# Side-chain changes in a minibinder against a prophage protein

The target is a prophage protein.

Target sequence: MTGNIHDKYEGLCLAPDSFANNIHNLLCAVVVLQMSDNDAIKRTGDEVLEFARCYAEAAAEKELTS

Starting binder sequence: SRKLTKKLTKEAKKLGKELKKELGAEKAQMFVKIKKGRVMVAVILDKGNTLIVVVAKATKKEATYVVAGAKVSKKIEKQIKKIKKLMKEIIKAQ

Co-folded model of the target and the binder:
């Protein structure tokens, strides 16, 4: 069940936070990046959003196997 | 390699601490993603009413970074360049 999760994600917080707080901050970062009028910054926002989705997916998969 | 991944994590923590100090942020978080052919480091800084975001990313073709919400010093830019080099090394080792 968890065979390739590490291939997808290595997540690290400077200070330990709850999953809810981590997701909140990631999504706020997406909003900041996507609000830019610079296309390269907007596209970086898309990449952070995909990271947040996969981070949440990994957490959901861990919950099913714990 | 696992050695390079640990080095990247340590440099990302150092970057987060230095950014928190330089920008006067109340909190810093950073996230590391390693996938085949792609590496990303994101640092998110909370300054109360504002959020500052630093993202470094690399593929086989290029490594680049983005800063949103603030300007960063040349010292910080050097640290980001060090992270970019590490990300490229990780991709080469895959």
């Amino acid at each position: 069940m968890t065979g390739n999760i590490h291939d997808k994600y290595e997540g690290l917080c400077l200070a330990p936070d709850s999953f809810a707080n981590n997701i909140h901050n990631l999504l706020c970062a997406v909003v900041v990046l996507q609000m830019s009028d610079n296309d390269a910054i907007k596209r970086t926002g898309d990449e952070v959003l995909e990271f947040a989705r996969c981070y949440a997916e990994a957490a959901a998969e861990k919950e099913l196997t714990s | 390699s696992r050695k390079l991944t640990k080095k990247l994590t340590k440099e990302a923590k150092k970057l987060g601490k230095e950014l928190k100090k330089e920008l006067g942020a109340e909190k810093a978080q950073m996230f590391v993603k390693i996938k085949k052919g792609r590496v990303m480091v994101a640092v998110i800084l909370d300054k109360g009413n504002t959020l500052i975001v630093v993202v470094a990313k690399a593929t086989k073709k290029e490594a680049t970074y983005v800063v949103a919400g603030a300007k960063v010093s040349k010292k910080i830019e050097k640290q980001i360049k060090k992270i970019k080099k590490l990300m490229k090394e990780i991709i080469k080792a895959q």

Every structure and every shift in binding described here is a computed prediction, not a measurement.

## Design 1: G16→F and Q29→N

The first design combines G16→F and Q29→N, and it is predicted to bind more loosely than the starting binder, which is the current lead.

In the lead, G16 on helix 1 only grazes target L14, while Q29 on strand 1 hydrogen-bonds to target N22 and N25. Asparagine keeps the amide but is one carbon shorter, so it may not reach these partners, and phenylalanine may crowd L14. The variant cannot be placed reliably on the target, so both ideas remain inferences. Neither change is kept.

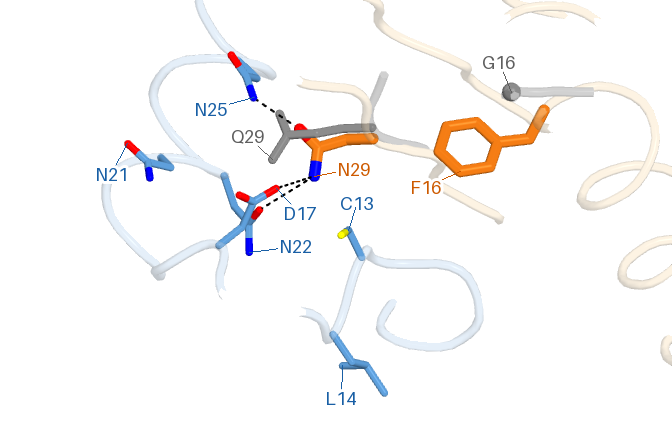
Binder changes Q29→N and G16→F near target L14, N22 and N25, with old side chains in gray, new ones in orange and target residues in blue. The close-ups each come from a single predicted structure, whose polar contacts are dashed; the description keeps to bonds found in a majority of the models.

## Design 2: K27→L and F31→I

Against the current lead, K27→L with F31→I is predicted to give a poorer binder.

Both positions lie on the binder's first strand. K27 forms a salt bridge with target D17, and F31 rests against target C13, L26 and F51. Leucine removes the charge, while isoleucine offers less surface than an aromatic ring. Either loss could matter, and no dependable structure shows what the replacements do. The lead stands.

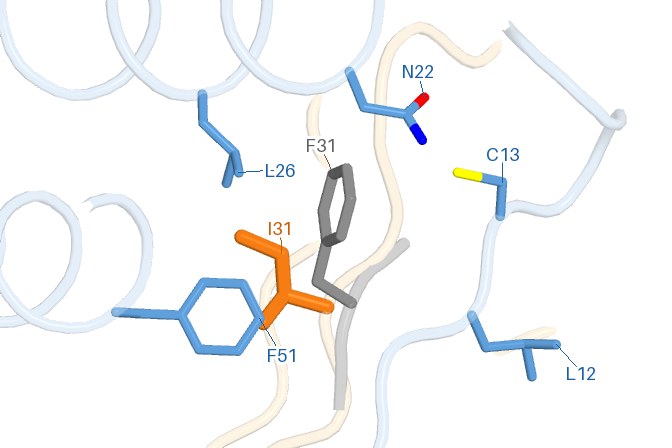
Binder change F31→I, overlaid on the lead's pose, beside target C13, L26 and F51.

## Design 3: Q29→G

In the prediction, Q29→G appears detrimental to binding relative to the current lead.

Glycine has no side chain to make the hydrogen bonds from binder Q29 to target N22 and N25, and its flexibility tends to destabilize a strand. The new complex is uncertain, but this single change suggests that the glutamine matters in its own right. Q29 stays.

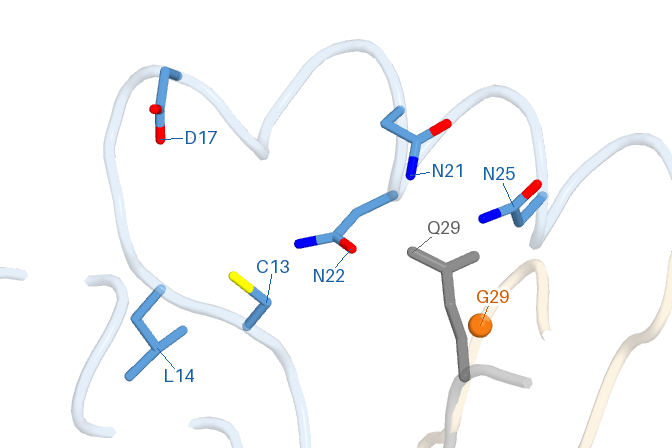
Binder change Q29→G, shown with target N21, N22 and N25.

## Design 4: K57→N

The K57→N variant has lower predicted affinity for the target than the current lead.

K57, on the binder's third strand, hydrogen-bonds to target T44 and forms a salt bridge with target E47. A short, neutral asparagine cannot supply that charge pairing, a plausible cause of the decline, although its own contacts are unresolved. The lysine is retained.

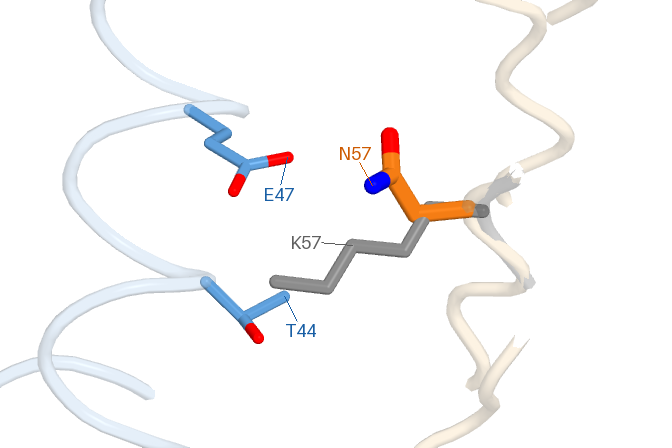
Binder change K57→N, superimposed on the lead's pose, next to target T44 and E47.

## Design 5: A28→G and I34→E

After A28→G and I34→E, modelled binding moves downward from that of the current lead.

These strand 1 residues make only glancing contact, A28 with target L14 and A15, and I34 with target K8, Y9 and E10. Glycine could loosen the strand, and glutamate could repel target E10. The variant has no trustworthy placement to help separate these possibilities, and both changes are dropped.

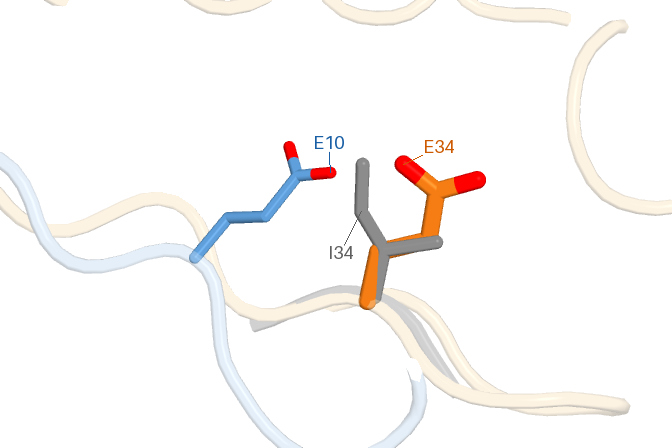
Binder change I34→E, laid over the lead's pose, near target E10.

## Design 6: M30→I and M40→A

Here M30→I and M40→A are evaluated together, and the result is expected to bind more loosely than the current lead.

Binder M30, on strand 1, lies against target L12 and L14 and shares a backbone hydrogen bond with target C13. Binder M40, on strand 2, meets target F51. Branched isoleucine may fit less easily than flexible methionine, and alanine gives up most of a hydrophobic side chain. The new arrangement is unclear, and both methionines stay.

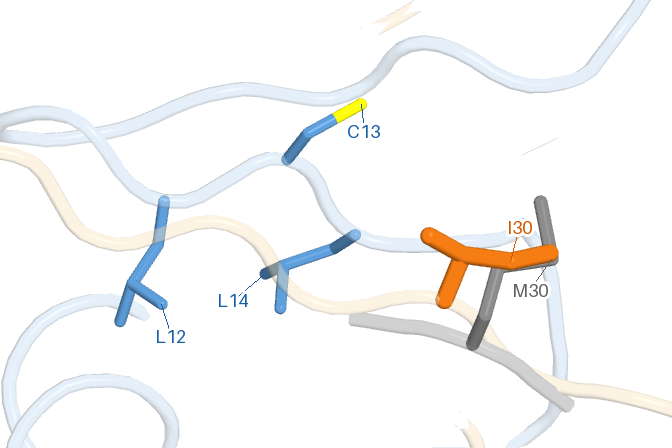
Binder change M30→I alongside target L12, C13 and L14.

## Design 7: I34→H

Compared with the current lead, I34→H is predicted to leave the binder weaker.

Binder I34 only brushes target K8, Y9 and E10, and the histidine cannot be located with confidence, so contacts do not explain the result. Both histidine and the earlier glutamate favor strands less than isoleucine does, which may point to a structural role. The change is discarded.

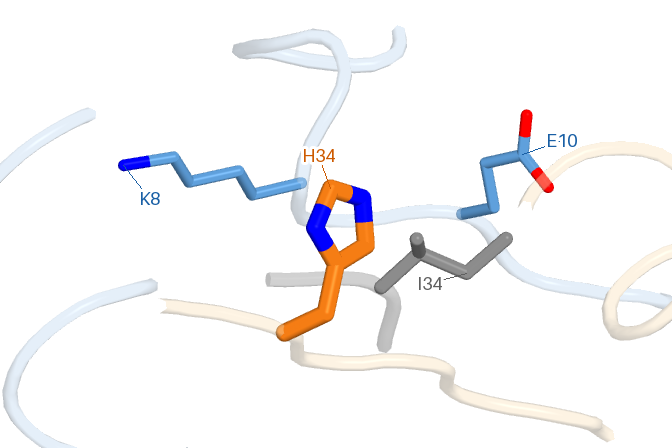
Binder change I34→H with target K8 and E10.

## Design 8: M30→D

M30→D appears harmful to predicted binding when set against the current lead.

Aspartate brings a negative charge to where binder M30 meets the nonpolar target residues L12 and L14. No reliable complex emerges, but burying a charge is generally costly. Together with the isoleucine variant, this is consistent with a preference for a long, flexible, nonpolar side chain. M30 remains.

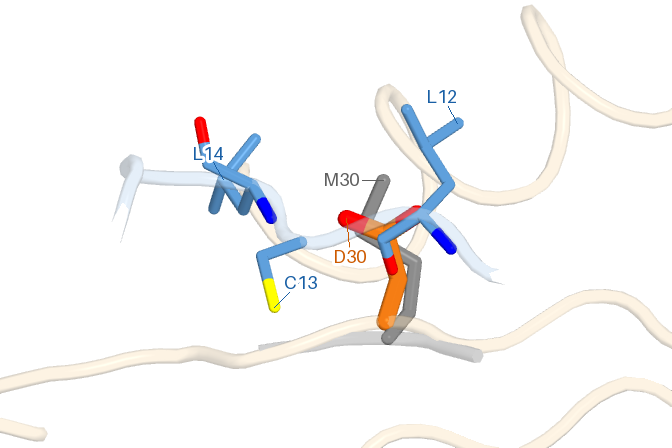
Binder change M30→D, overlaid on the lead's pose, with target L12, C13 and L14.

## Design 9: Q29→D

For Q29→D, computed affinity is lower than for the current lead.

Aspartate is shorter than binder Q29, and its charged side chain can accept hydrogen bonds but not donate them. Its position is uncertain. Asparagine, glycine and aspartate all lack glutamine's reach, which suggests that length matters for engaging target N22 and N25. The starting binder is still the lead.

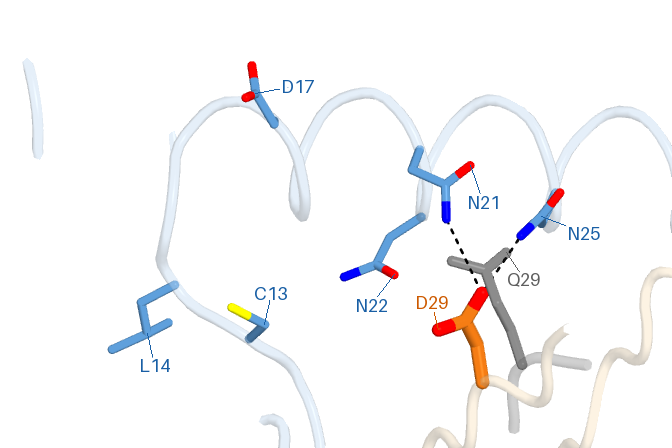
Binder change Q29→D near target D17, N22 and N25.

## Design 10: A42→I

With A42→I, modelled binding moves sharply upward relative to the current lead.

A42, on the binder's second strand, has no lasting contact with the target. Isoleucine reaches V48 and F51 on a target helix. It probably fills a hydrophobic space that alanine leaves empty, and its branched shape also suits a strand. As the only change, it earns the credit for this large gain, and the design becomes the current lead.

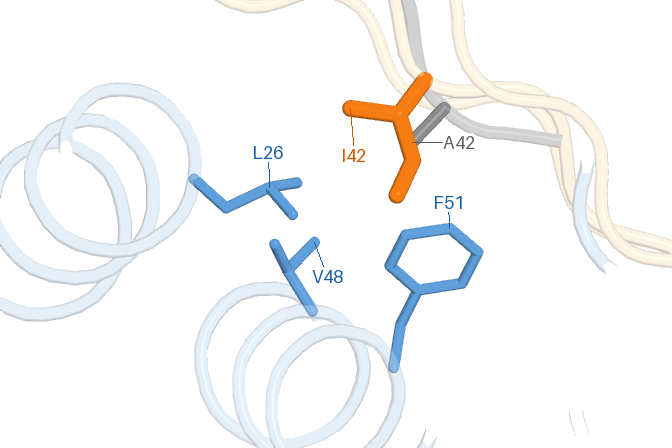
Binder change A42→I among target L26, V48 and F51.

## Design 11: F31→K and A68→L

This design pairs F31→K with A68→L and is predicted to bind far more loosely than the current lead.

Binder F31 now sits among target C13, N22, L26 and F51, a largely nonpolar setting that is likely to disfavor lysine's charge. A68, on binder strand 4, lightly touches target V32, L33 and I41, where leucine might be too bulky. The variant has no well-defined placement, and the blame cannot be divided. Neither change goes forward.

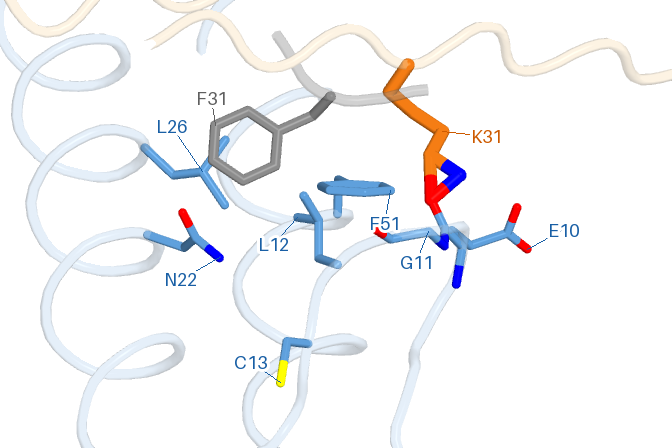
Binder change F31→K with target C13, N22, L26 and F51.

## Design 12: V32→S and I42→S

Against the current lead, V32→S with I42→S is predicted to make a much poorer binder.

V32, on binder strand 1, contacts target L14 and pairs its backbone with target L12, while binder I42 leans on target V48 and F51. Small, polar serines would cover these hydrophobic surfaces poorly and might weaken both strands, though the new contacts cannot be established. The lead is unchanged.

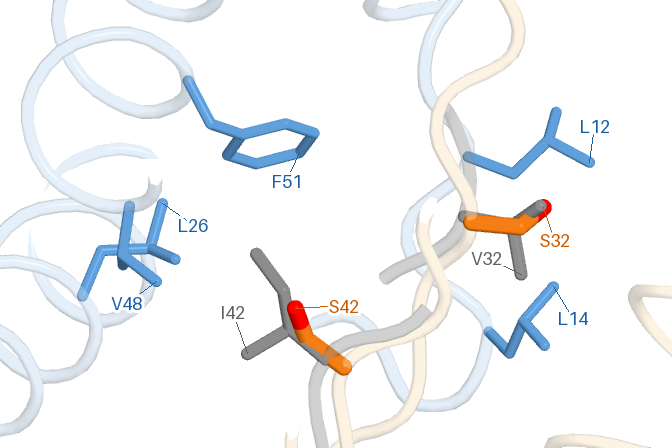
Binder changes V32→S and I42→S, superimposed on the lead's pose, with target L12, L14, V48 and F51.

## Design 13: V32→I and K33→G

Together, V32→I and K33→G appear beneficial to predicted binding compared with the current lead.

Binder I32 preserves valine's backbone hydrogen bond to target L12 and its contact with target L14. Next along the strand, K33 lies against target F51, whereas glycine only skims that residue and target Y9, E10 and G11.

Contacts also form elsewhere: binder F31 meets target Y55, binder K35 meets target K8, and binder M40 meets target Y9. Removing the lysine may let the surfaces settle closer, but the larger isoleucine could contribute too. Both changes join I42 in the new lead.

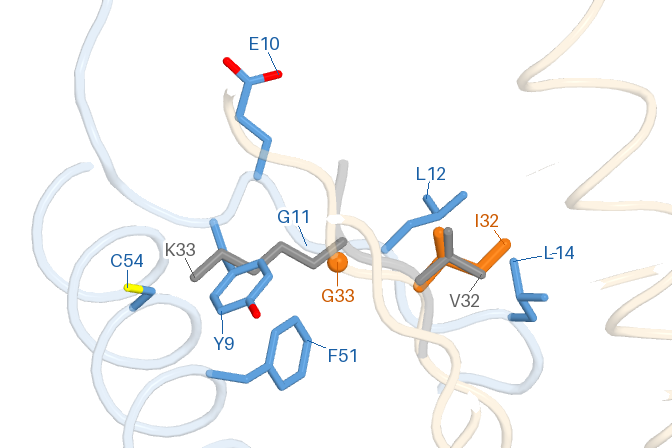
Binder changes V32→I and K33→G beside target Y9, E10, G11, L12, L14 and F51.

## Design 14: V55→I and K57→Y

The variant carrying V55→I and K57→Y has lower expected affinity than the current lead.

On binder strand 3, I55 keeps valine's contact with target T44 and adds target V48. Y57, however, holds no stable contact, so lysine's hydrogen bond to target T44 and salt bridge to target E47 disappear. Elsewhere, binder I42 gains target L26 and binder L51 loses target V32. The lost polar interactions may outweigh the added packing, and both changes are set aside.

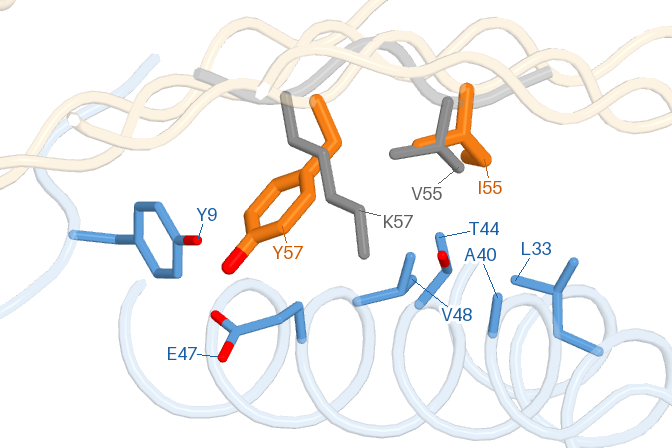
Binder changes V55→I and K57→Y with target T44, E47 and V48.

## Design 15: A12→V and F31→W

Following A12→V and F31→W, computed binding moves upward from that of the current lead.

On binder helix 1, valine turns alanine's marginal touch on target L14 into a firm contact. Binder W31 keeps the same target neighbors as phenylalanine, namely C13, N22, L26, F51 and Y55, and its larger ring may fill the space between them more fully. The gain comes even though binder M40 loses contact with target F51. Neither change is tested alone, and both pass into the lead.

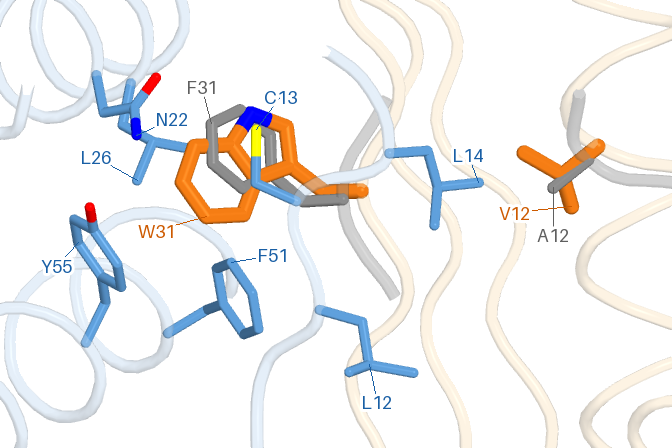
Binder changes F31→W and A12→V with target C13, L14, N22, L26, F51 and Y55.

## Design 16: I42→V and K57→Y

The changes under evaluation are I42→V and K57→Y, and the resulting binder is predicted to be looser than the current lead.

Binder V42 still touches target V48 but no longer reaches F51. This time binder Y57 rests against target E47 and hydrogen-bonds to it, yet the salt bridge and the bond to target T44 are again missing.

Binder K35 shifts from target K8 to F51 and C54 and forms a salt bridge with target E50. Meanwhile, binder W31 loses target N22 and binder K36 loses target H6. The new contacts apparently do not compensate, and neither change is adopted.

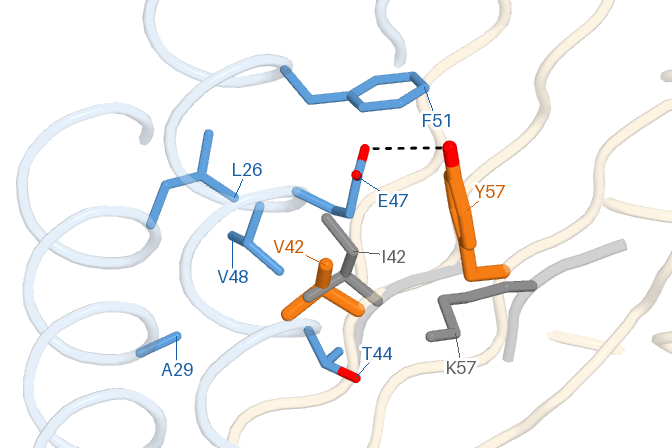
Binder changes I42→V and K57→Y near target T44, E47, V48 and F51.

## The final binder

Design 15 is the best overall, with far better predicted binding than the start and a confidently modelled interface. It carries A12→V, F31→W, V32→I, K33→G and A42→I.

Final binder sequence: SRKLTKKLTKEVKKLGKELKKELGAEKAQMWIGIKKGRVMVIVILDKGNTLIVVVAKATKKEATYVVAGAKVSKKIEKQIKKIKKLMKEIIKAQ

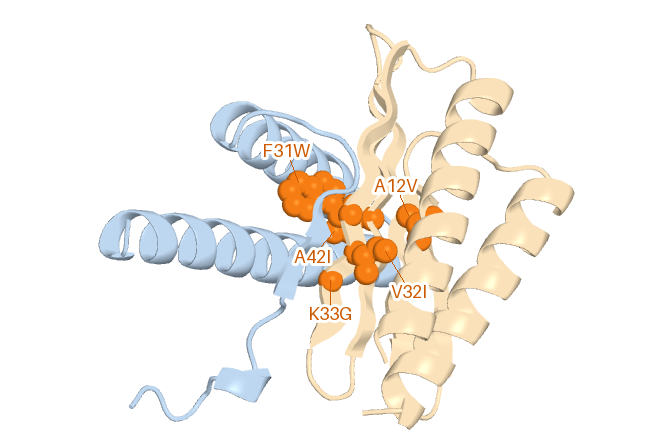
The whole final complex, with the target in pale blue, the binder in pale orange and side chains that differ from the start as orange spheres.

## What this target wants from a binder

The predictions favor a binder strand that pairs with the target's backbone, with binder M30, I32 and I34 hydrogen-bonding to target L14, L12 and E10, respectively. Nonpolar side chains at binder positions 12, 30 and 32 cover target L14.

They also favor hydrophobic bulk against the target's helices. The clearest case is isoleucine at binder position 42, which reaches both target V48 and F51. A large aromatic ring suits position 31, and glycine is accommodated at 33, though the evidence for each comes from paired changes. Binder I44, L51, V53, V55 and V66 extend this nonpolar face.

Two polar binder residues are preferred as well: glutamine at 29 for target N22 and N25, and lysine at 57 for target T44 and E47.

The predictions argue against shortening Q29, removing the charge at 57, or placing aspartate at 30 or histidine at 34. With less certainty about individual causes, they also disfavor lysine or isoleucine at 31, serine at 32, and side chains smaller than isoleucine at 42.